Interviewer: The target is a tetratricopeptide repeat protein from Bacillota, and the binder is an antibody Fv, with each chain numbered straight through from its first residue.
Target sequence: MTKEQFKEALVEKIGGTSFGDEIIEELTVDFDPQKYAQNAKDKLDDRTGAILGWAHKYYENGEYAKAAAEYEKACVVMKALEAIK
Starting heavy-chain and light-chain sequences: VH: EVQLQESGPSLVKPSQTLSLTCSVTGVSIRGDIVNWIRKFPGNKFEYMGYITSSGSTSYNPSLKSRISFTRDTSKNQFYLKLNSVTTEDTATYYCAIRGGLIWGAGTTVTVSS VL: DVVMTQSPVSLPVSLGDQASISCRSSQSLLNIFGNNQLHWFLQKPGQSPKLLIYKASNRASGVPDRFSGSGSGTDFTFKISRVEAEDLGVYFCFQNFMPPITFGGGTKLEIK

Folding the sequences together gives this model.
Amino acid sequence: MTKEQFKEALVEKIGGTSFGDEIIEELTVDFDPQKYAQNAKDKLDDRTGAILGWAHKYYENGEYAKAAAEYEKACVVMKALEAIK
Amino acid sequence: EVQLQESGPSLVKPSQTLSLTCSVTGVSIRGDIVNWIRKFPGNKFEYMGYITSSGSTSYNPSLKSRISFTRDTSKNQFYLKLNSVTTEDTATYYCAIRGGLIWGAGTTVTVSS
Amino acid sequence: DVVMTQSPVSLPVSLGDQASISCRSSQSLLNIFGNNQLHWFLQKPGQSPKLLIYKASNRASGVPDRFSGSGSGTDFTFKISRVEAEDLGVYFCFQNFMPPITFGGGTKLEIK
Repeated sequence: MTKEQFKEALVEKIGGTSFGDEIIEELTVDFDPQKYAQNAKDKLDDRTGAILGWAHKYYENGEYAKAAAEYEKACVVMKALEAIK
Repeated sequence: EVQLQESGPSLVKPSQTLSLTCSVTGVSIRGDIVNWIRKFPGNKFEYMGYITSSGSTSYNPSLKSRISFTRDTSKNQFYLKLNSVTTEDTATYYCAIRGGLIWGAGTTVTVSS
Repeated sequence: DVVMTQSPVSLPVSLGDQASISCRSSQSLLNIFGNNQLHWFLQKPGQSPKLLIYKASNRASGVPDRFSGSGSGTDFTFKISRVEAEDLGVYFCFQNFMPPITFGGGTKLEIK
């Protein structure tokens, strides 16, 4: 898979939002045809921890709109995983 | 090979602003979240916060009013500023990526008169 | 915040002994991908942290097989099967399951 093919697959799944475009950049900037899938999974694993951790903290504090915004980011991460196959 | 190296002053006077640089080689800073962590005397670590691949920041609430992170993608560098330092800010400061799996060498900063 | 409780604080050994270090977290570190986000590193004075074990049980590149990690959820163990002189220093566990990243209090491995 080429860098351009991988980027196109990501754009199809998560492109067109600020966070989605951030993830596309993060996953494609150091593309390695042999390691890109594992590198992307590792980066998304780290992102998921931060996203769900903040969602949990916001929910416990009664900041429900902020918690919902973090869950939306988690959905973007899950869609990005579909492009990594 | 991915390498991170912190740099800045080794001595800062109380009430001054501490400024540190994290220089990154081997990967683009646009591809990673960077964490700032400090180690106090006595083997106690404190997580200071992170800056994302797009430049968005999140800070430890205990430092939020005093700390800021910035970056320069053309130089592949991250920056930490900590205002109004006291002797309690004496520590070794680290940058780290990949959730703390890759660490810089660390730079020791002493805050004293 | 996730509290990390590491024991013992000091671990005196003879060279060739087995060493065992415990780390417990205040909540599960098992994420939705099935990874335990608990890691172990060694730090010697004046040096950067040297990663030894990541995601509970995986040895980092170049780490000898006498080092191992086990556990899941909230209860984790790090072991050295036969301690060598180069292994002396302070061992830490830490979690990156959720921010803030938090650390165990450290275990000083030293010759008795």
All the structures here are modelled, and whether a swap strengthens, weakens or maintains binding is likewise a computed judgement, not a measurement. The first step pairs two swaps: I to P at position 33 of the heavy-chain and N to K at position 31 of the light-chain. Is that variant predicted to be an improvement on the template?

Designer: No, a step backward is predicted, so the starting design stays the template. Heavy-chain I33, in CDR-H1, packs against the target's R47; P33 only grazes R47 and E26. Light-chain N31, in CDR-L1, hydrogen-bonds to the target's D45, and K31 answers with a salt bridge to that same residue. Elsewhere, heavy-chain Y50 loses its hydrogen bond to W54 and light-chain I32 loses its packing on T48. A plausible reading is that the new charge pair doesn't make up for the contact lost around it, but the two swaps can't be separated here.

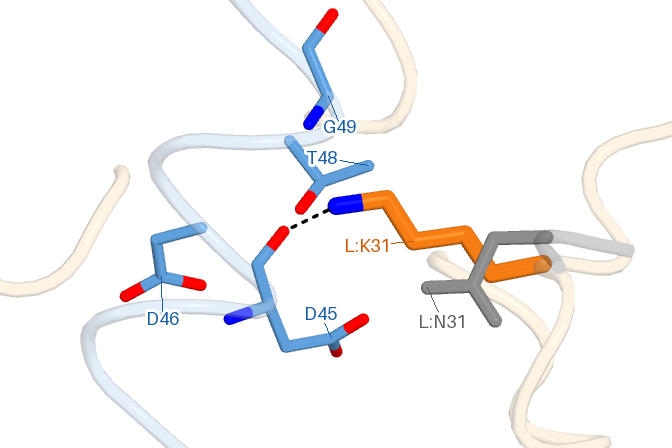
Light-chain N31K, with the old side chain in gray, the new one in orange, and target residues D45, D46, T48 and G49 in blue. These views use one predicted model apiece and draw its polar contacts as dashes; the discussion ignores those that don't recur across predictions.

Interviewer: True or false: L to K at position 101 of the heavy-chain strengthens predicted binding to the target.

Designer: True, binding is predicted to improve, and K101 joins the template. L101 sits in CDR-H3 without any steady contact to the target. K101 forms a salt bridge with the target's D46. The likely reason is charge: a greasy side chain with no partner gives way to a positive one beside an acid.

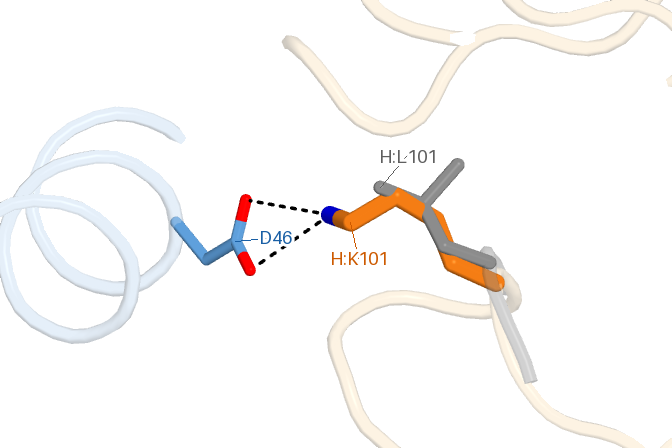
Heavy-chain L101K beside target residue D46.

Interviewer: I need a binder at least as good as the template. Does S to T at position 28 of the heavy-chain clear that bar?

Designer: No, it is predicted to fall far short, and S28 stays. In CDR-H1, S28 packs on the target's V29 and makes a hydrogen bond from its backbone to D30. With T28, the model no longer settles on a reliable placement, so there are no new contacts to compare. Threonine is only slightly bulkier than serine. That may matter in a close-packed spot, but the contacts don't explain so large a drop.

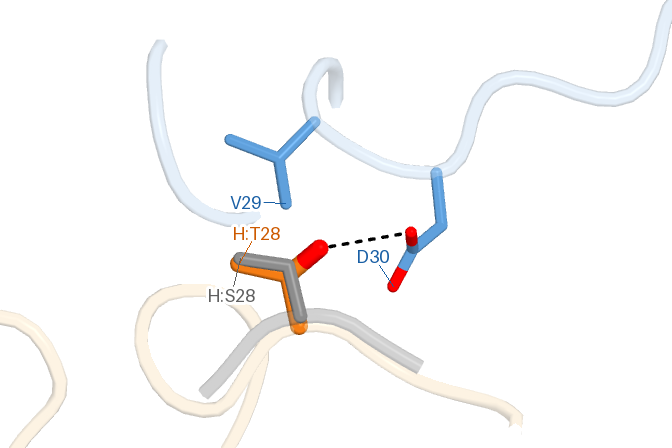
Heavy-chain S28T, with target residues V29 and D30.

Interviewer: Next come two heavy-chain swaps together, R to L at position 30 and S to R at position 53. Is the variant worse at binding than the template?

Designer: Yes, much worse by prediction, and neither swap is kept. R30, in CDR-H1, holds a salt bridge with the target's E25 and packs on V29. L30 has no charge to offer and just brushes V29 and D30. S53, in CDR-H2, hydrogen-bonds to E26; R53 reaches E25 instead and forms a salt bridge there. So the charge pair with E25 is replaced, yet nearby backbone hydrogen bonds from S28 to D30 and from G31 to K43 disappear. Losing those neighbouring contacts may be what costs so much, though this step can't say which swap is responsible.

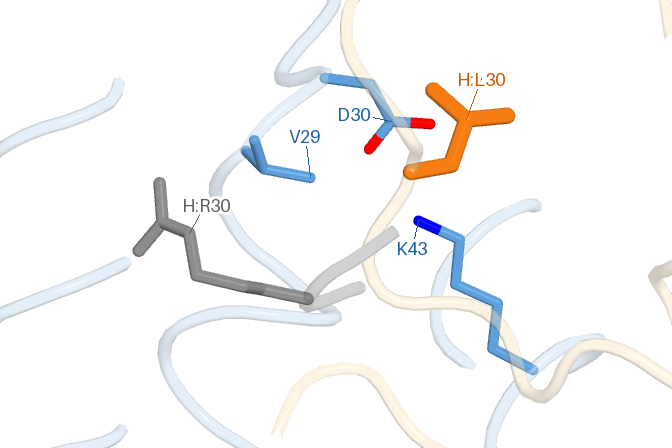
Heavy-chain R30L, with the old binder laid onto the new pose and target residues V29, D30 and K43 drawn.

Interviewer: Now two light-chain swaps, F to L at position 33 and N to D at position 96. Might this variant be expected to bind the target more poorly?

Designer: No, it is predicted to bind better, and both swaps enter the template. F33, in CDR-L1, packs on the target's T48 and L81; L33 packs on L52 instead. Position 96, in CDR-L3, has only marginal contact either way, near D46 before and G49 after. The wider interface shifts too. Light-chain N31 and N35 give up hydrogen bonds to D45, while light-chain F97 gains packing on H56 and heavy-chain K101 trades its salt bridge with D46 for one with D42. Leucine's smaller greasy side chain may suit L52, but the gain belongs to the pair as tested.

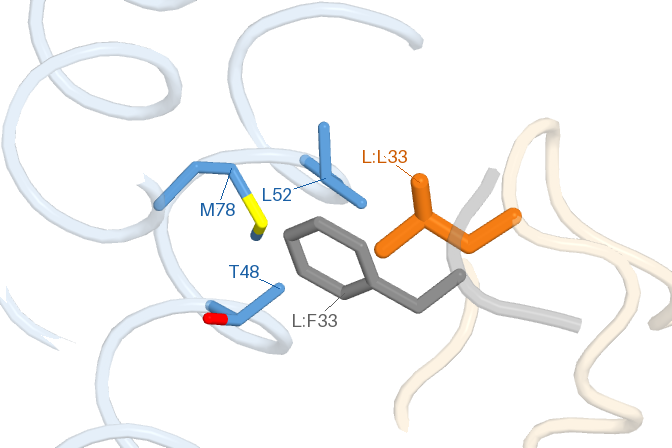
Light-chain F33L, with the old binder laid onto the new pose and target residues T48, L52 and M78 drawn.

Interviewer: Back to heavy-chain position 33, this time I to K. Does that swap make this a weaker binder of the target, as far as the predictions go?

Designer: Not weaker; far stronger, in fact, by prediction. K33 becomes part of the template. I33 packs on the target's R47, an awkward partner for an oily side chain. K33 turns to D46, packing on it and forming a salt bridge. Around it, heavy-chain N35 gains a hydrogen bond to D46, Y50 packs on A50, and R98 packs on D42. The simplest inference is that a positive charge suits this acidic patch better than a greasy group does.

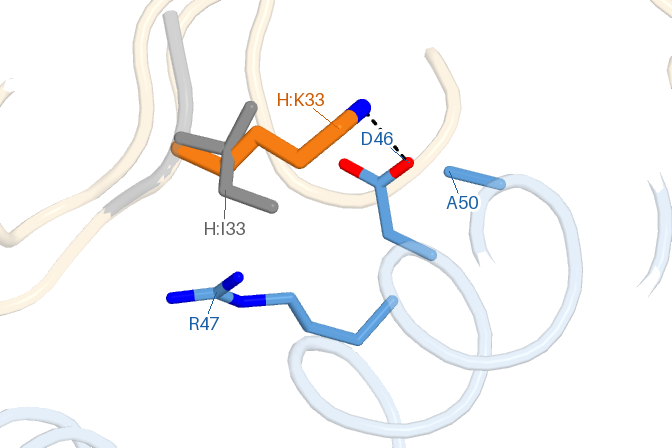
Heavy-chain I33K, with target residues D46, R47 and A50.

Interviewer: Is P to A at position 99 of the light-chain predicted to be an improvement on the template?

Designer: No, a large step backward is predicted, and P99 stays. This CDR-L3 proline packs on the target's G53, W54 and K57, and its backbone hydrogen-bonds to K57. The A99 variant has no trustworthy modelled pose. Alanine is smaller and offers less surface to W54 and its neighbours, which may be part of the reason.

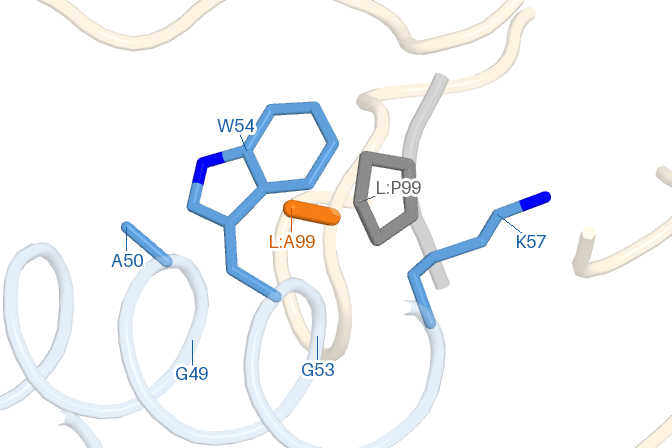
Light-chain P99A, with target residues G49, A50, G53, W54 and K57.

Interviewer: True or false: R to Y at position 98 of the heavy-chain strengthens predicted binding.

Designer: False; binding is predicted to get much weaker, so R98 remains. In CDR-H3, R98 packs on the target's D42 and K43, and its backbone hydrogen-bonds to D46. It sits near a like charge on K43, but D42 offers an opposite one. Tyrosine brings bulk without the positive charge, a likely handicap beside D42. The model can't place this variant with confidence, so the details stay open.

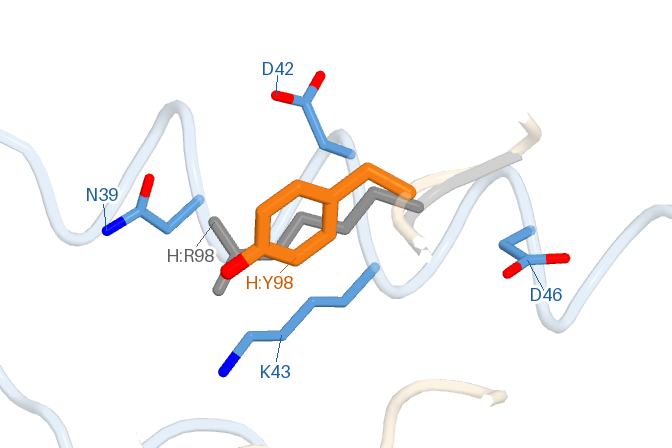
Heavy-chain R98Y, with the variant laid onto the earlier design's pose and target residues N39, D42, K43 and D46 drawn.

Interviewer: Does D to Q at position 32 of the heavy-chain give a binder at least as good as the template?

Designer: Yes, it is predicted to match it, though with no gain to justify a change, so D32 is retained. D32, in CDR-H1, has only slight contact with the target's K43. Q32 lightly touches both K43 and D30. The backbone hydrogen bond from R98 to D46 drops out of the model, yet the prediction hardly moves. With so little contact at position 32, its charge probably counts for little.

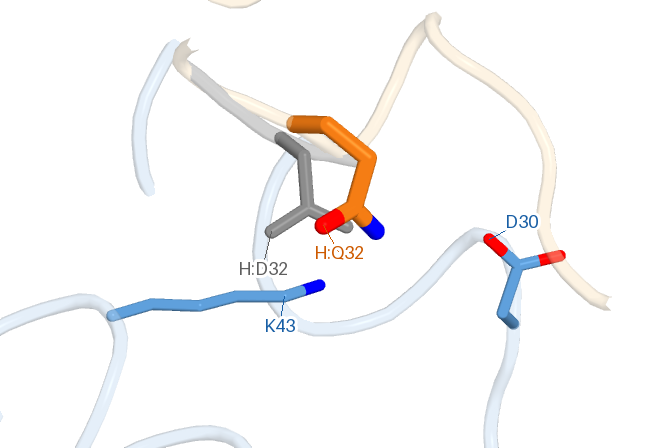
Heavy-chain D32Q, with target residues D30 and K43.

Interviewer: G to V at position 99 of the heavy-chain: is that variant worse at binding than the template?

Designer: Yes, far worse by prediction, and G99 stays. This CDR-H3 glycine has no side chain to contribute; what it gives is a backbone hydrogen bond to the target's D46. Valine adds a branched, greasy group, and the modelled complex loses any dependable arrangement. There may simply be no room for a side chain so close to the target.

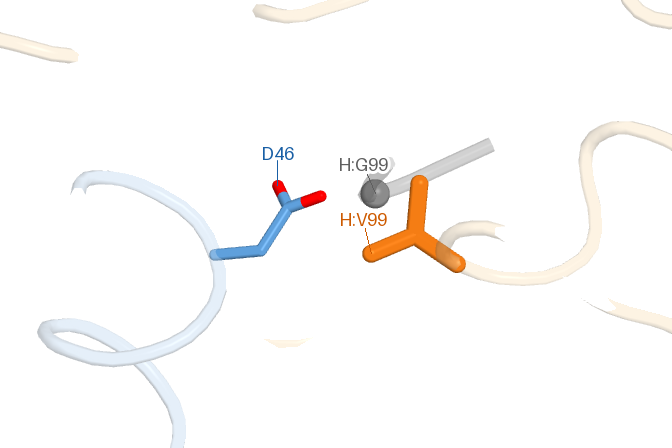
Heavy-chain G99V, with target residue D46.

Interviewer: Might F to W at position 97 of the light-chain be expected to bind the target more poorly?

Designer: Yes, far poorer binding is predicted, and F97 is kept. F97, in CDR-L3, packs on the target's H56. Tryptophan is also aromatic, so aromaticity alone isn't enough. Its larger size is the likelier problem, though without a reliable pose for W97 the clash can't be shown.

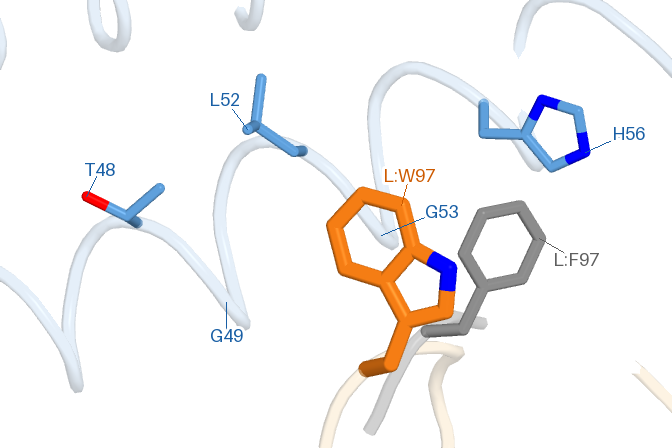
Light-chain F97W, with target residues T48, G49, L52, G53 and H56.

Interviewer: Position 53 returns, with two heavy-chain swaps: S to R at 53 and S to K at 58. Do they make this a weaker binder, going by the predictions?

Designer: Not weaker, just equivalent by prediction, and the template stands unchanged. S53 hydrogen-bonds to the target's E26 and R47. R53 forms a salt bridge with E25 and packs on E26 and V29. At position 58, also in CDR-H2, S58 scarcely meets W54, while K58 packs on it and hydrogen-bonds to the target's Y58. In exchange, heavy-chain R30 leaves E25 for a salt bridge with D30, and S28 loses its backbone hydrogen bond to D30. Gains and losses seem to cancel. Since R53 is tolerated here, it is harder to blame alone for the earlier failure alongside R30L.

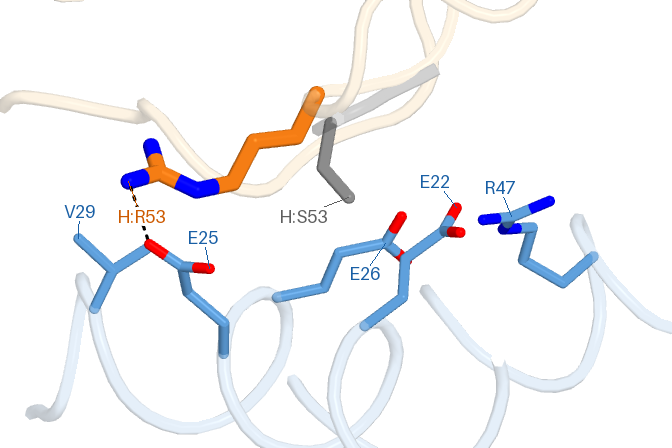
Heavy-chain S53R, with target residues E22, E25, E26, V29 and R47.

Interviewer: Two more heavy-chain swaps arrive together, R to I at position 30 and R to E at position 98. Is an improvement on the template predicted?

Designer: No, a large step backward is predicted, and both arginines stay. R30 pairs with the target's E25 and packs on V29; isoleucine can't supply the charge. R98 lies against D42 and K43, and glutamate would set a negative charge near the acid D42. Both changes look unfavorable on charge, but neither can be singled out, and the variant has no firm pose.

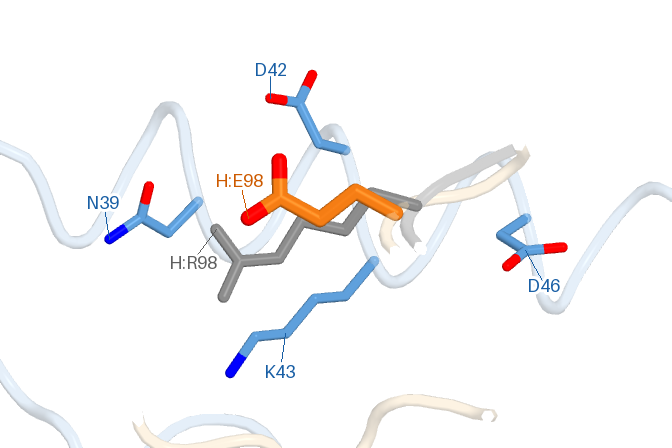
Heavy-chain R98E, with the variant laid onto the earlier design's pose and target residues N39, D42, K43 and D46 drawn.

Interviewer: True or false: R to L at position 98 of the heavy-chain, on its own, strengthens predicted binding.

Designer: False; much weaker binding is predicted, and R98 holds its place. Leucine keeps some greasy bulk but drops the positive charge near the target's D42. Y98 lacks that charge too, and it also fails as a single swap. Charge is therefore a reasonable explanation, though L98 again comes without a settled pose.

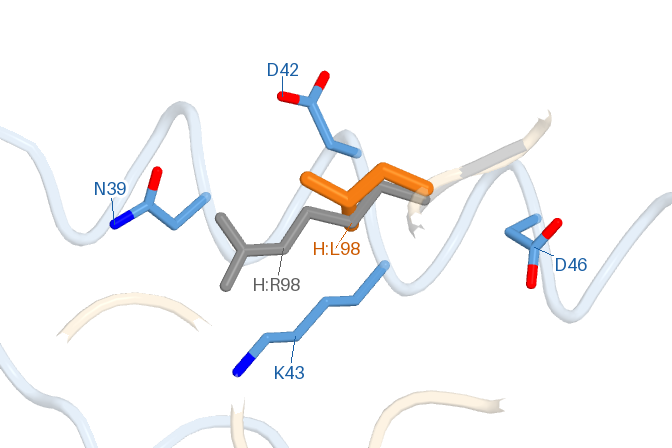
Heavy-chain R98L, with target residues N39, D42, K43 and D46.

Interviewer: Does N to A at position 31 of the light-chain clear the bar of matching the template?

Designer: No, it is predicted to fall far short, and N31 remains. That is puzzling, because in the current template N31 makes only faint contact with the target's L52. Alanine is smaller and loses the polar group, but the listed contacts don't account for so large a drop, and the variant can't be placed reliably.

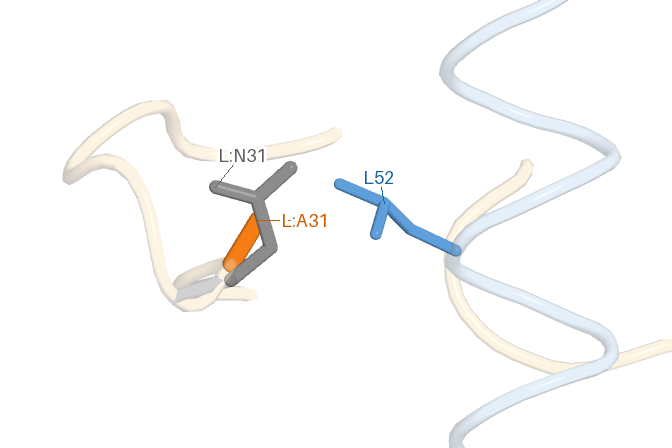
Light-chain N31A, with the variant laid onto the earlier design's pose and target residue L52 drawn.

Interviewer: One swap on each chain now: G to D at position 31 of the heavy-chain and F to Y at position 97 of the light-chain. Is this variant predicted to be worse than the template?

Designer: Yes, much worse, and neither swap is carried forward. Heavy-chain G31, in CDR-H1, makes a backbone hydrogen bond to the target's K43; D31 adds a charged side chain where there was none. Light-chain F97 packs on H56, and Y97 adds a polar hydroxyl to that ring. Either could hurt, but the pair leaves the blame undivided and no confident pose helps.

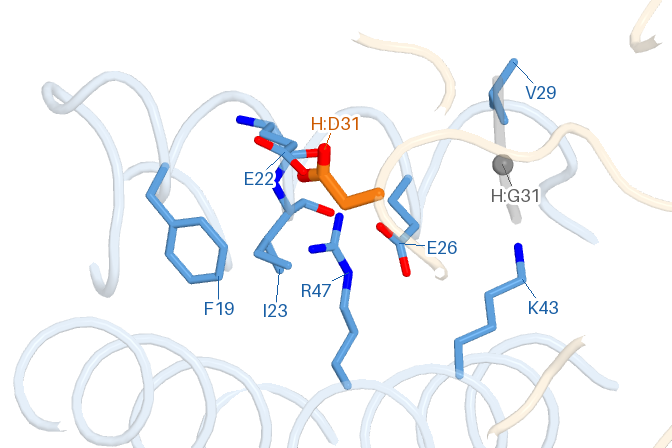
Heavy-chain G31D, with the variant laid onto the earlier design's pose and target residues F19, E22, I23, E26, V29, K43 and R47 drawn.

Interviewer: Which design stands as the overall best?

Designer: The template carrying heavy-chain L101K and I33K with light-chain F33L and N96D. It is predicted to bind far better than the starting design.
Final heavy-chain and light-chain sequences: VH: EVQLQESGPSLVKPSQTLSLTCSVTGVSIRGDKVNWIRKFPGNKFEYMGYITSSGSTSYNPSLKSRISFTRDTSKNQFYLKLNSVTTEDTATYYCAIRGGKIWGAGTTVTVSS VL: DVVMTQSPVSLPVSLGDQASISCRSSQSLLNILGNNQLHWFLQKPGQSPKLLIYKASNRASGVPDRFSGSGSGTDFTFKISRVEAEDLGVYFCFQDFMPPITFGGGTKLEIK

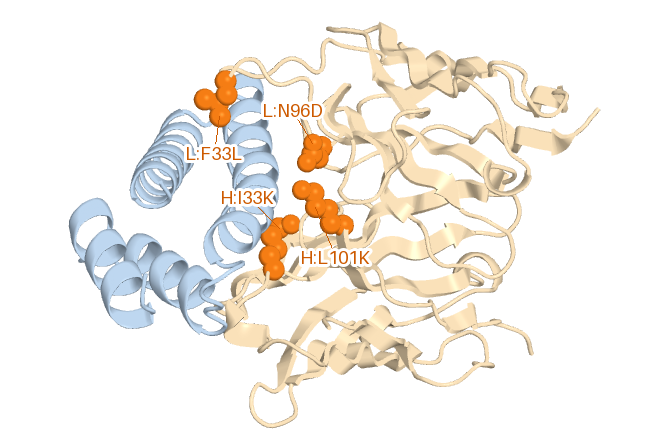
The whole final complex, with the target in pale blue, the binder in pale orange, and the side chains that differ from the start as orange spheres.

Interviewer: What does this target want from a binder?

Designer: The predictions favor positive charge against its acidic residues. On the heavy-chain, K33 pairs with D46, K101 with D42 and R30 with E25, while R98 packs beside D42. On the light-chain, K55 pairs with D45. K33 and K101 have the clearest support, since each replaced a greasy residue in a single swap and improved the prediction. At position 98, avoid Y or L; E also fails, though only tested alongside R30I. Keep R30 as well, with some doubt, because both of its replacements came with another swap.

Small residues matter where the heavy-chain's backbone meets the target. G99 shouldn't become V, and S28 shouldn't become even T. G31 probably belongs with them, though G31D was tested only with F97Y. S53 and S54 offer small polar groups to E26 and E22, and position 53 can take R when K58 comes with it.

The light-chain should supply compact, greasy contacts: I32 and L33 on L52, F97 on H56, M98 on H56, K57 and E60, and P99 around W54. Avoid enlarging F97 to W or trimming P99 to A. Keep N31 too, even though its contacts don't show why. Heavy-chain position 32 looks like the freest choice, since D and Q are predicted to do equally well.